User: The target is an archaeal DUF5655 domain-containing protein, and its site combines helix, strand and loop residues. The binder is a nanobody.

Target: MKNPGHLFLWARLAEIVRDGSAGLPVTVDEPGDLRIETGAGRPFASVRIQLHHVGVYLLPLYYYPYILPSSLESKKSGAATLRFTNEEDAMIGELGTLIERCLSTIGNY

Starting binder: AVQLQASGGGFVQPGGSLRLSCAASGFDVEEYVMGWFRQAPGKEREFVSAILPFDDETYYADSVKGRFTISRDNSKNTVYLQMNSLRAEDTATYYCAASKSPGVSIPSAYKYWGQGTQVTVSS

Computed backbone of the complex, before any changes:
Amino acid sequence: MKNPGHLFLWARLAEIVRDGSAGLPVTVDEPGDLRIETGAGRPFASVRIQLHHVGVYLLPLYYYPYILPSSLESKKSGAATLRFTNEEDAMIGELGTLIERCLSTIGNY
Amino acid sequence: AVQLQASGGGFVQPGGSLRLSCAASGFDVEEYVMGWFRQAPGKEREFVSAILPFDDETYYADSVKGRFTISRDNSKNTVYLQMNSLRAEDTATYYCAASKSPGVSIPSAYKYWGQGTQVTVSS
């Protein structure tokens, strides 16, 4: 684990992603590393502790970037990752809405 | 500043092996589509291989499938191309590139490019 000080932040984010993705295969679920696949074995989402942040990767965001709520745009890094650094960030609650939108795309990959 | 540095090229006999490295700075390789392309003199740049963010989903041109393997080491912020069973037609300058967009085999989808490293396969 790269930064144990982010474990509480990770747990909050992982809970949102896990709850929003209920019914999809969980391939990794350990402190600091949650990974969820589609039924077809494609990577759907991951929540992972990094050195300076917790990253939430969402494969649907790569294919359909317009599903990202404007409130989360400042969190986006790279192709399909959201970076969070503070467990009290008010925008964490918006992640649930994004996961619902991601689920609507599963049939397309 | 974003930089990609490809290295590991050289001269090798047919059937030999080389491992190319692409070290990135200014961004995390695990958050981008990372791709390898190659260009021989007088030819257009062609797709070789790509790896998607945060997983091991990989893509290969048909001409290299089974011989080349792309991989990523996030702790070193580096992408590799292991090239085995090399042939004369693999001779080219190899470029690594990074993209935020779909279209892993399309050069115009890649916004950041390295300077390239020469691979020469000759007896």

How do they meet?

Reply: With each chain numbered sequentially, the binder's CDR1 faces target Arg48, Arg83 and the loop around Gly78. CDR2 lies against target Arg42, Tyr57 and Tyr62, and CDR3 reaches target Tyr62 and Gly78. All structures and binding changes here are computed, with no measurement to confirm them. Each round is compared with the baseline, the best design so far.

User: Is predicted binding better with leucine in place of Phe54, or not?

Reply: Better, yes. Phe54 in CDR2 rests against target Tyr57, while leucine also reaches target Leu58 and Leu59. Binder Pro53 gains contact with target Tyr62, and binder Asp55 with target Leu59. A branched side chain may fit this hydrophobic patch better than a flat ring. Leu54 joins the baseline.

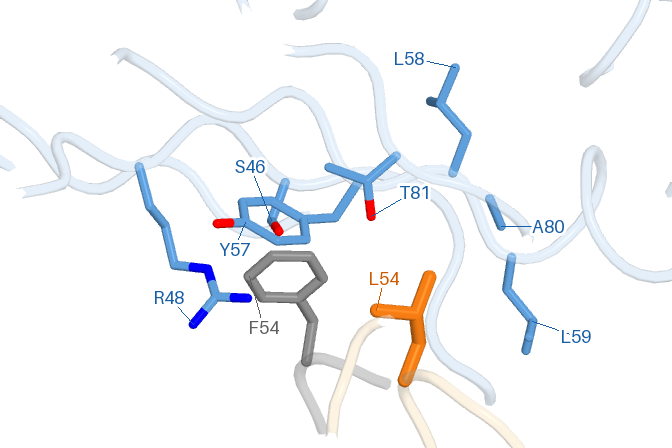
Leucine (orange) in place of Phe54 (gray), with target residues including Tyr57, Leu58 and Leu59 in blue. In every panel, a dashed line is a polar contact in that particular model; the description keeps to bonds found in a majority of the models.

User: What is predicted for isoleucine in place of Tyr32 with arginine in place of Lys100?

Reply: Decline, and a large one. Both original residues lie against target Gly78, from CDR1 and CDR3 respectively. The variant cannot be placed reliably, and the pairing obscures each substitution's share.

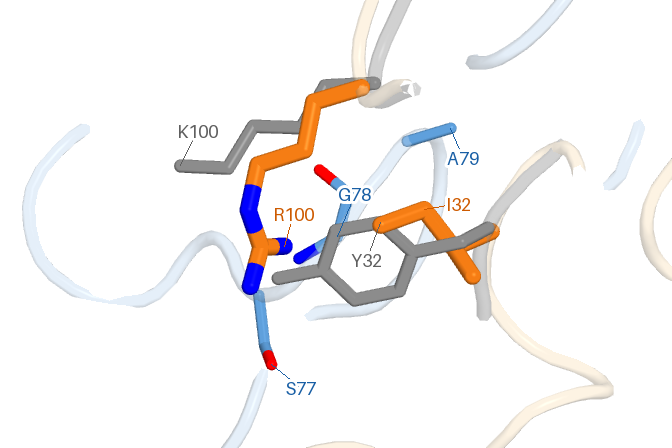
Ile32 and Arg100 overlaid on the baseline pose, near target Ser77, Gly78 and Ala79.

User: How would binding shift with just leucine in place of Tyr32?

Reply: It is predicted to weaken sharply. No dependable structure emerges, but glycine leaves backbone exposed, and tyrosine's ring may cover target Gly78 in a way that aliphatic side chains cannot.

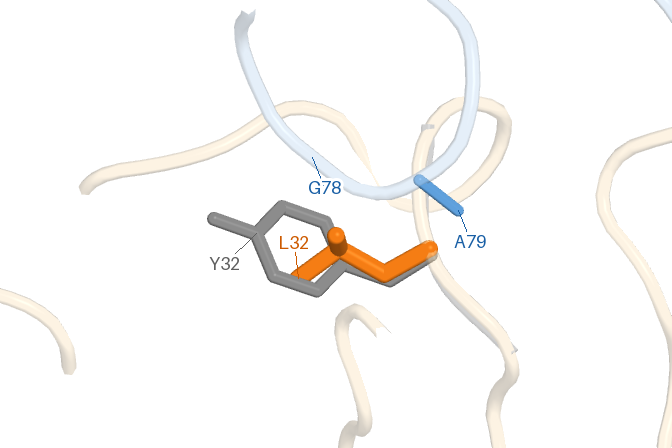
Leu32 overlaid on the baseline pose, near target Gly78 and Ala79.

User: With glutamine in place of Glu30 and methionine in place of Asp55, how well does it bind?

Reply: Less well than before, by prediction. Position 30 trades a salt bridge to target Arg48 for a hydrogen bond to target Gln50. Position 55 loses its bridge to target Arg42 and contact with target Leu59, lying against target Arg35, Pro43 and Ala45. Losing two charge pairs plausibly hurts, though neither is isolated.

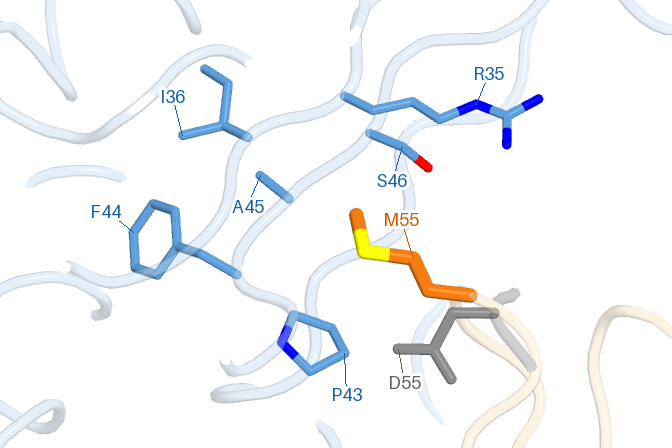
Methionine in place of Asp55 near target Arg35, Pro43 and Ala45, with the old binder overlaid on the new pose.

User: Is predicted binding better with lysine in place of Leu52 and histidine in place of Leu54?

Reply: Not better; about unchanged, so the baseline stays. Lys52 keeps contact with target Tyr62 and hydrogen-bonds to target Tyr63, but approaches the positive target Arg42. His54 exchanges packing with target Leu58 and Leu59 for a hydrogen bond to target Thr81. Gains and losses may cancel.

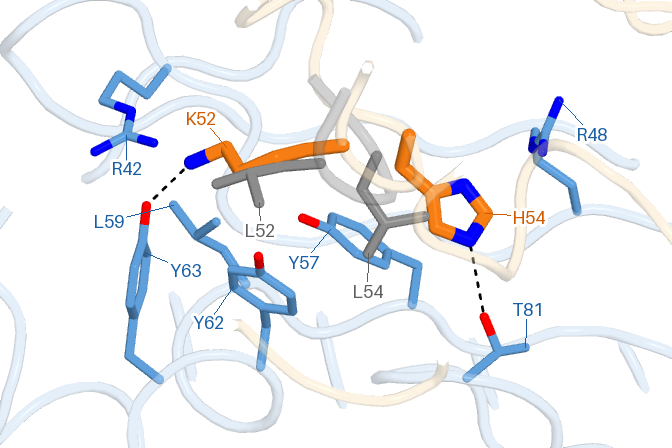
Lys52 and His54 among target Arg42, Tyr57, Tyr62, Tyr63 and Thr81.

User: Give a verdict on alanine in place of Asp28 with tryptophan in place of Leu52.

Reply: Decline, predicted to be steep. Alanine cannot keep Asp28's salt bridge to target Arg83, and tryptophan may crowd target Tyr62 and Tyr63. Without a trustworthy pose, either explanation is tentative.

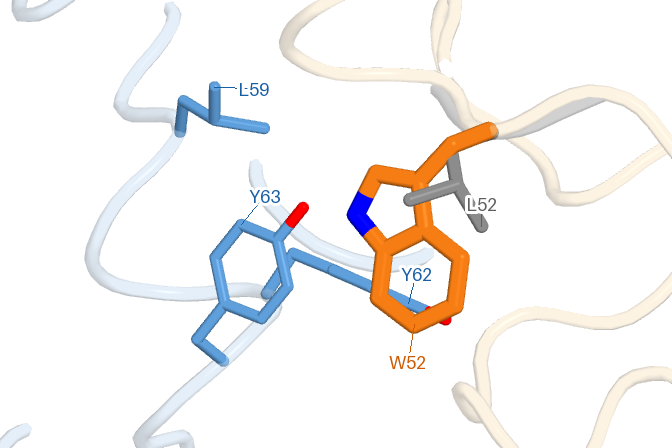
Trp52 overlaid on the baseline pose, near target Leu59, Tyr62 and Tyr63.

User: How would binding shift with arginine in place of Glu57?

Reply: It is expected to strengthen. This CDR2 position gives up a salt bridge to target Arg42 and packs against it despite the like charge, while binder Pro53 gains contact with target Ala79. Arginines can stack, but the contacts do not fully explain the result. Arg57 is carried forward.

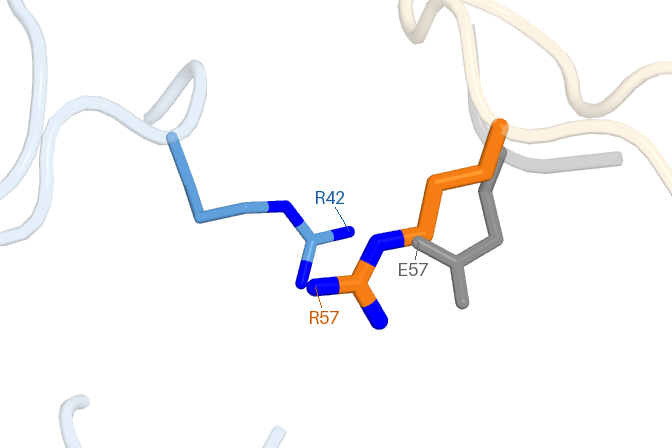
Arginine in place of Glu57, beside target Arg42.

User: How well does it bind with threonine in place of Tyr32 and isoleucine in place of Ser101?

Reply: Far less well, the prediction says, and its placement is uncertain. Ser101 only grazes target Tyr62 in the baseline. Removing the ring from target Gly78 fits the earlier Tyr32 results, though isoleucine could contribute.

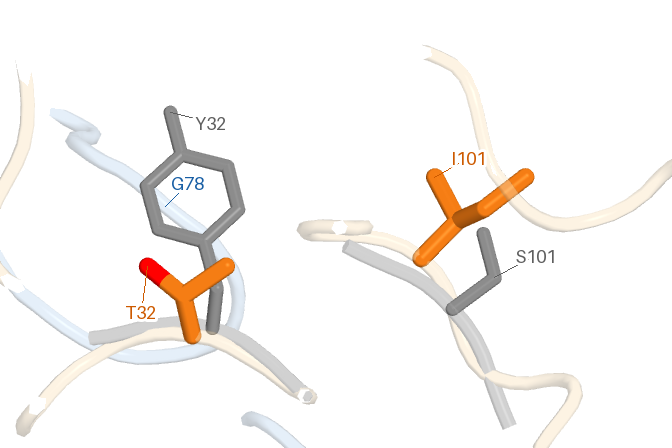
Thr32 and Ile101 overlaid on the baseline pose, with target Gly78.

User: Is predicted binding better with glutamate in place of Asp28, or not?

Reply: Not. It's worse. Both acids form a salt bridge with target Arg83, so the contacts leave this unexplained. The longer side chain may cost more to hold in position.

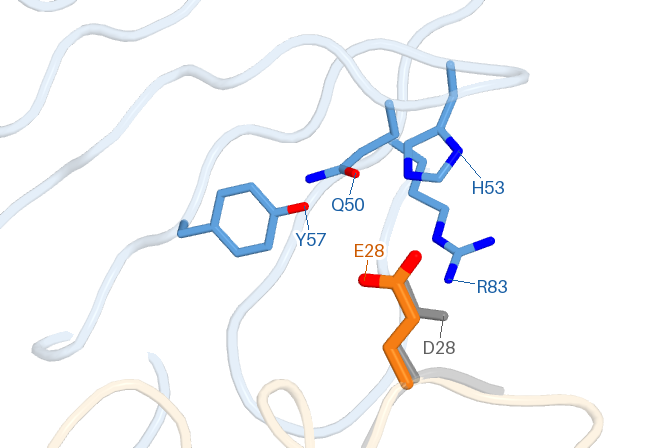
Glutamate in place of Asp28, near target Gln50 and Arg83.

User: Which word describes threonine in place of Glu31 with tyrosine in place of Leu52?

Reply: Decline, computed to be large. Glu31 bridges to target Arg83, hydrogen-bonds to target Ser77 and touches target Thr81. Short, neutral threonine is unlikely to do all that, and tyrosine may be too bulky beside target Tyr62. No reliable structure separates these possibilities.

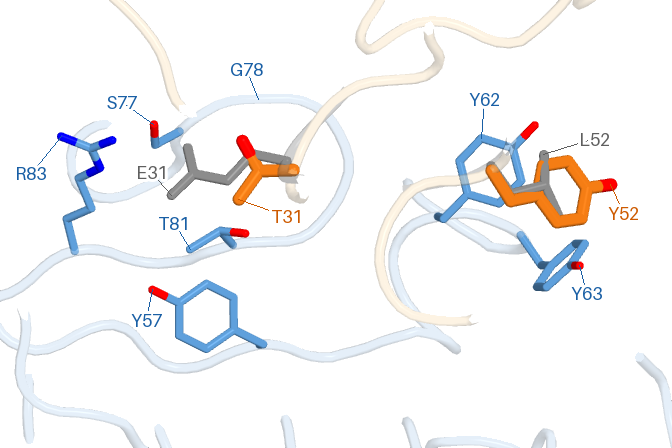
Thr31 and Tyr52 overlaid on the baseline pose, near target Tyr62, Ser77 and Arg83.

User: How would binding shift with tyrosine in place of Val104?

Reply: It is not expected to shift appreciably. Val104 in CDR3 just brushes target Tyr62, and tyrosine finds no lasting contact, suggesting a peripheral position. Valine stays.

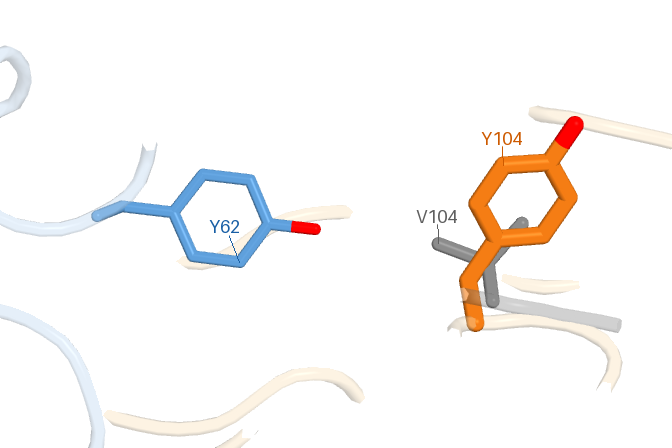
Tyrosine in place of Val104, with target Tyr62.

User: With serine in place of Arg57, how well does it bind?

Reply: Less well, as modelled. Serine loses the contact with target Arg42, and binder Pro53 loses target Tyr62 and Ala79. Arginine's long side chain may help seat CDR2.

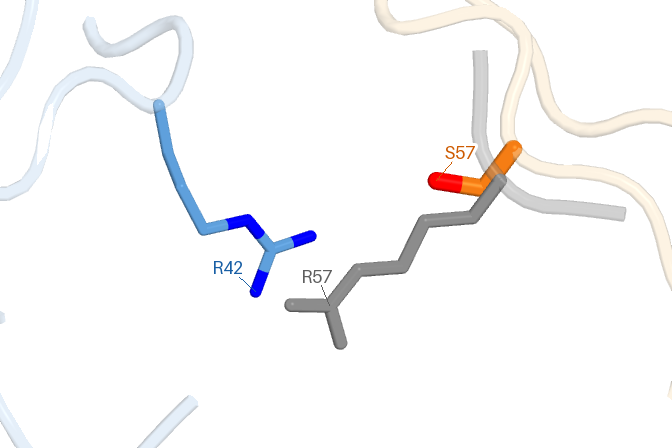
Serine in place of Arg57, with target Arg42.

User: Is predicted binding better with isoleucine in place of Asp28?

Reply: No, much worse. The complex has no dependable arrangement, and a hydrophobic side chain cannot pair with the charge of target Arg83. Taken with the glutamate result, this suggests that both charge and length matter.

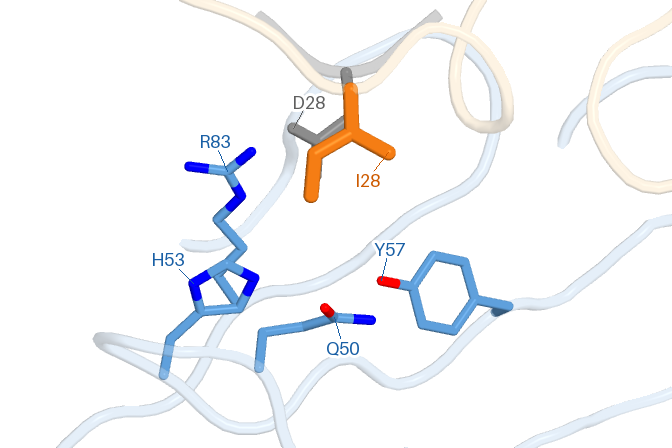
Isoleucine in place of Asp28, with target Tyr57 and Arg83.

User: What follows from isoleucine in place of Pro53?

Reply: Decline, predicted to be severe. Proline nestles against target Tyr62 and Ala79, and its ring restricts the backbone, perhaps holding CDR2 in shape. Where isoleucine would sit is unresolved.

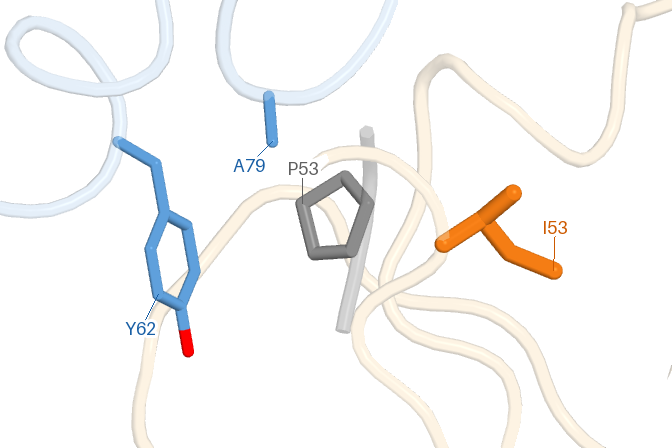
Ile53 overlaid on the baseline pose, near target Tyr62 and Ala79.

User: How would binding shift with alanine in place of Val33 and proline in place of Leu52?

Reply: It is predicted to strengthen. Ala33 still meets target Tyr62, which Pro52 only skims. Binder Ser101 gains a backbone hydrogen bond to that tyrosine, and binder Pro102 reaches target Tyr63. Smaller side chains may let CDR3 settle closer. Both enter the baseline, with neither credited alone.

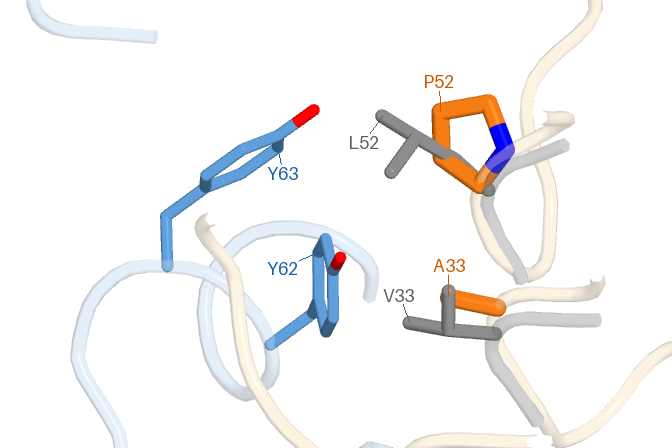
Ala33 and Pro52 beside target Tyr62 and Tyr63.

User: How well does it bind with methionine in place of Tyr59 and lysine in place of Ala109?

Reply: Better than before, by prediction, so both are kept. Binder Tyr59 in CDR2 lightly touches target Tyr63, while methionine has no persistent contact, nor does either residue at CDR3 position 109. The contacts do not explain this gain.

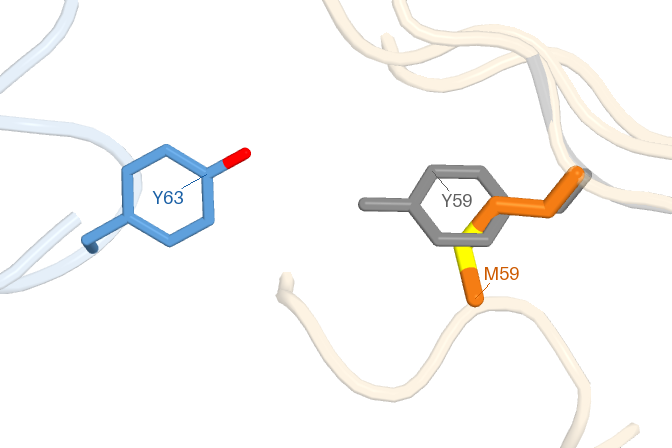
Methionine in place of binder Tyr59, with target Tyr63.

User: Which design is best overall?

Reply: The one carrying Ala33, Pro52, Leu54, Arg57, Met59 and Lys109. It is predicted to bind far better than the start, with a confidently modelled interface.

Its sequence: AVQLQASGGGFVQPGGSLRLSCAASGFDVEEYAMGWFRQAPGKEREFVSAIPPLDDRTMYADSVKGRFTISRDNSKNTVYLQMNSLRAEDTATYYCAASKSPGVSIPSKYKYWGQGTQVTVSS

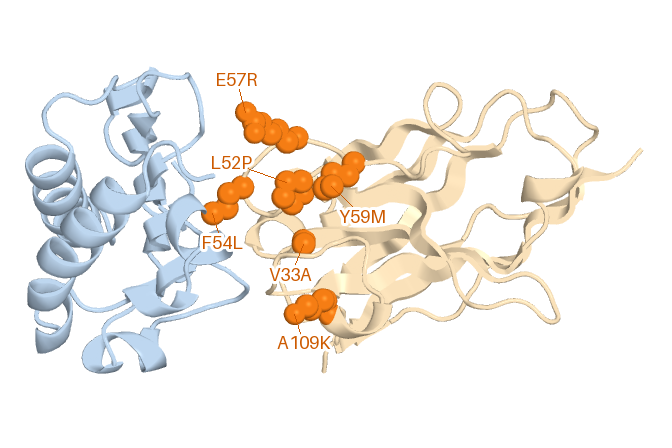
The final complex, with the target pale blue, the binder pale orange and substituted side chains as orange spheres.

User: What does this target want from a binder?

Reply: The predictions favor an acidic CDR1, with short Asp28 and Glu31 at target Arg83 and Glu30 at target Arg48, plus Tyr32's ring over target Gly78. In CDR2, they favor rigid Pro53, aliphatic Leu54 on the patch around target Tyr57, and Asp55 and Arg57 beside target Arg42. Around target Tyr62 and Tyr63, compact Ala33 and Pro52 are favored together, alongside contacts from binder Ser101 and Pro102.

They argue against lengthening or neutralizing Asp28, removing the rings of Tyr32 or Pro53, and shortening Arg57. Neutralizing Glu30, Glu31 or Asp55, or putting an aromatic at position 52, also looks unfavorable, though that evidence comes only from paired substitutions.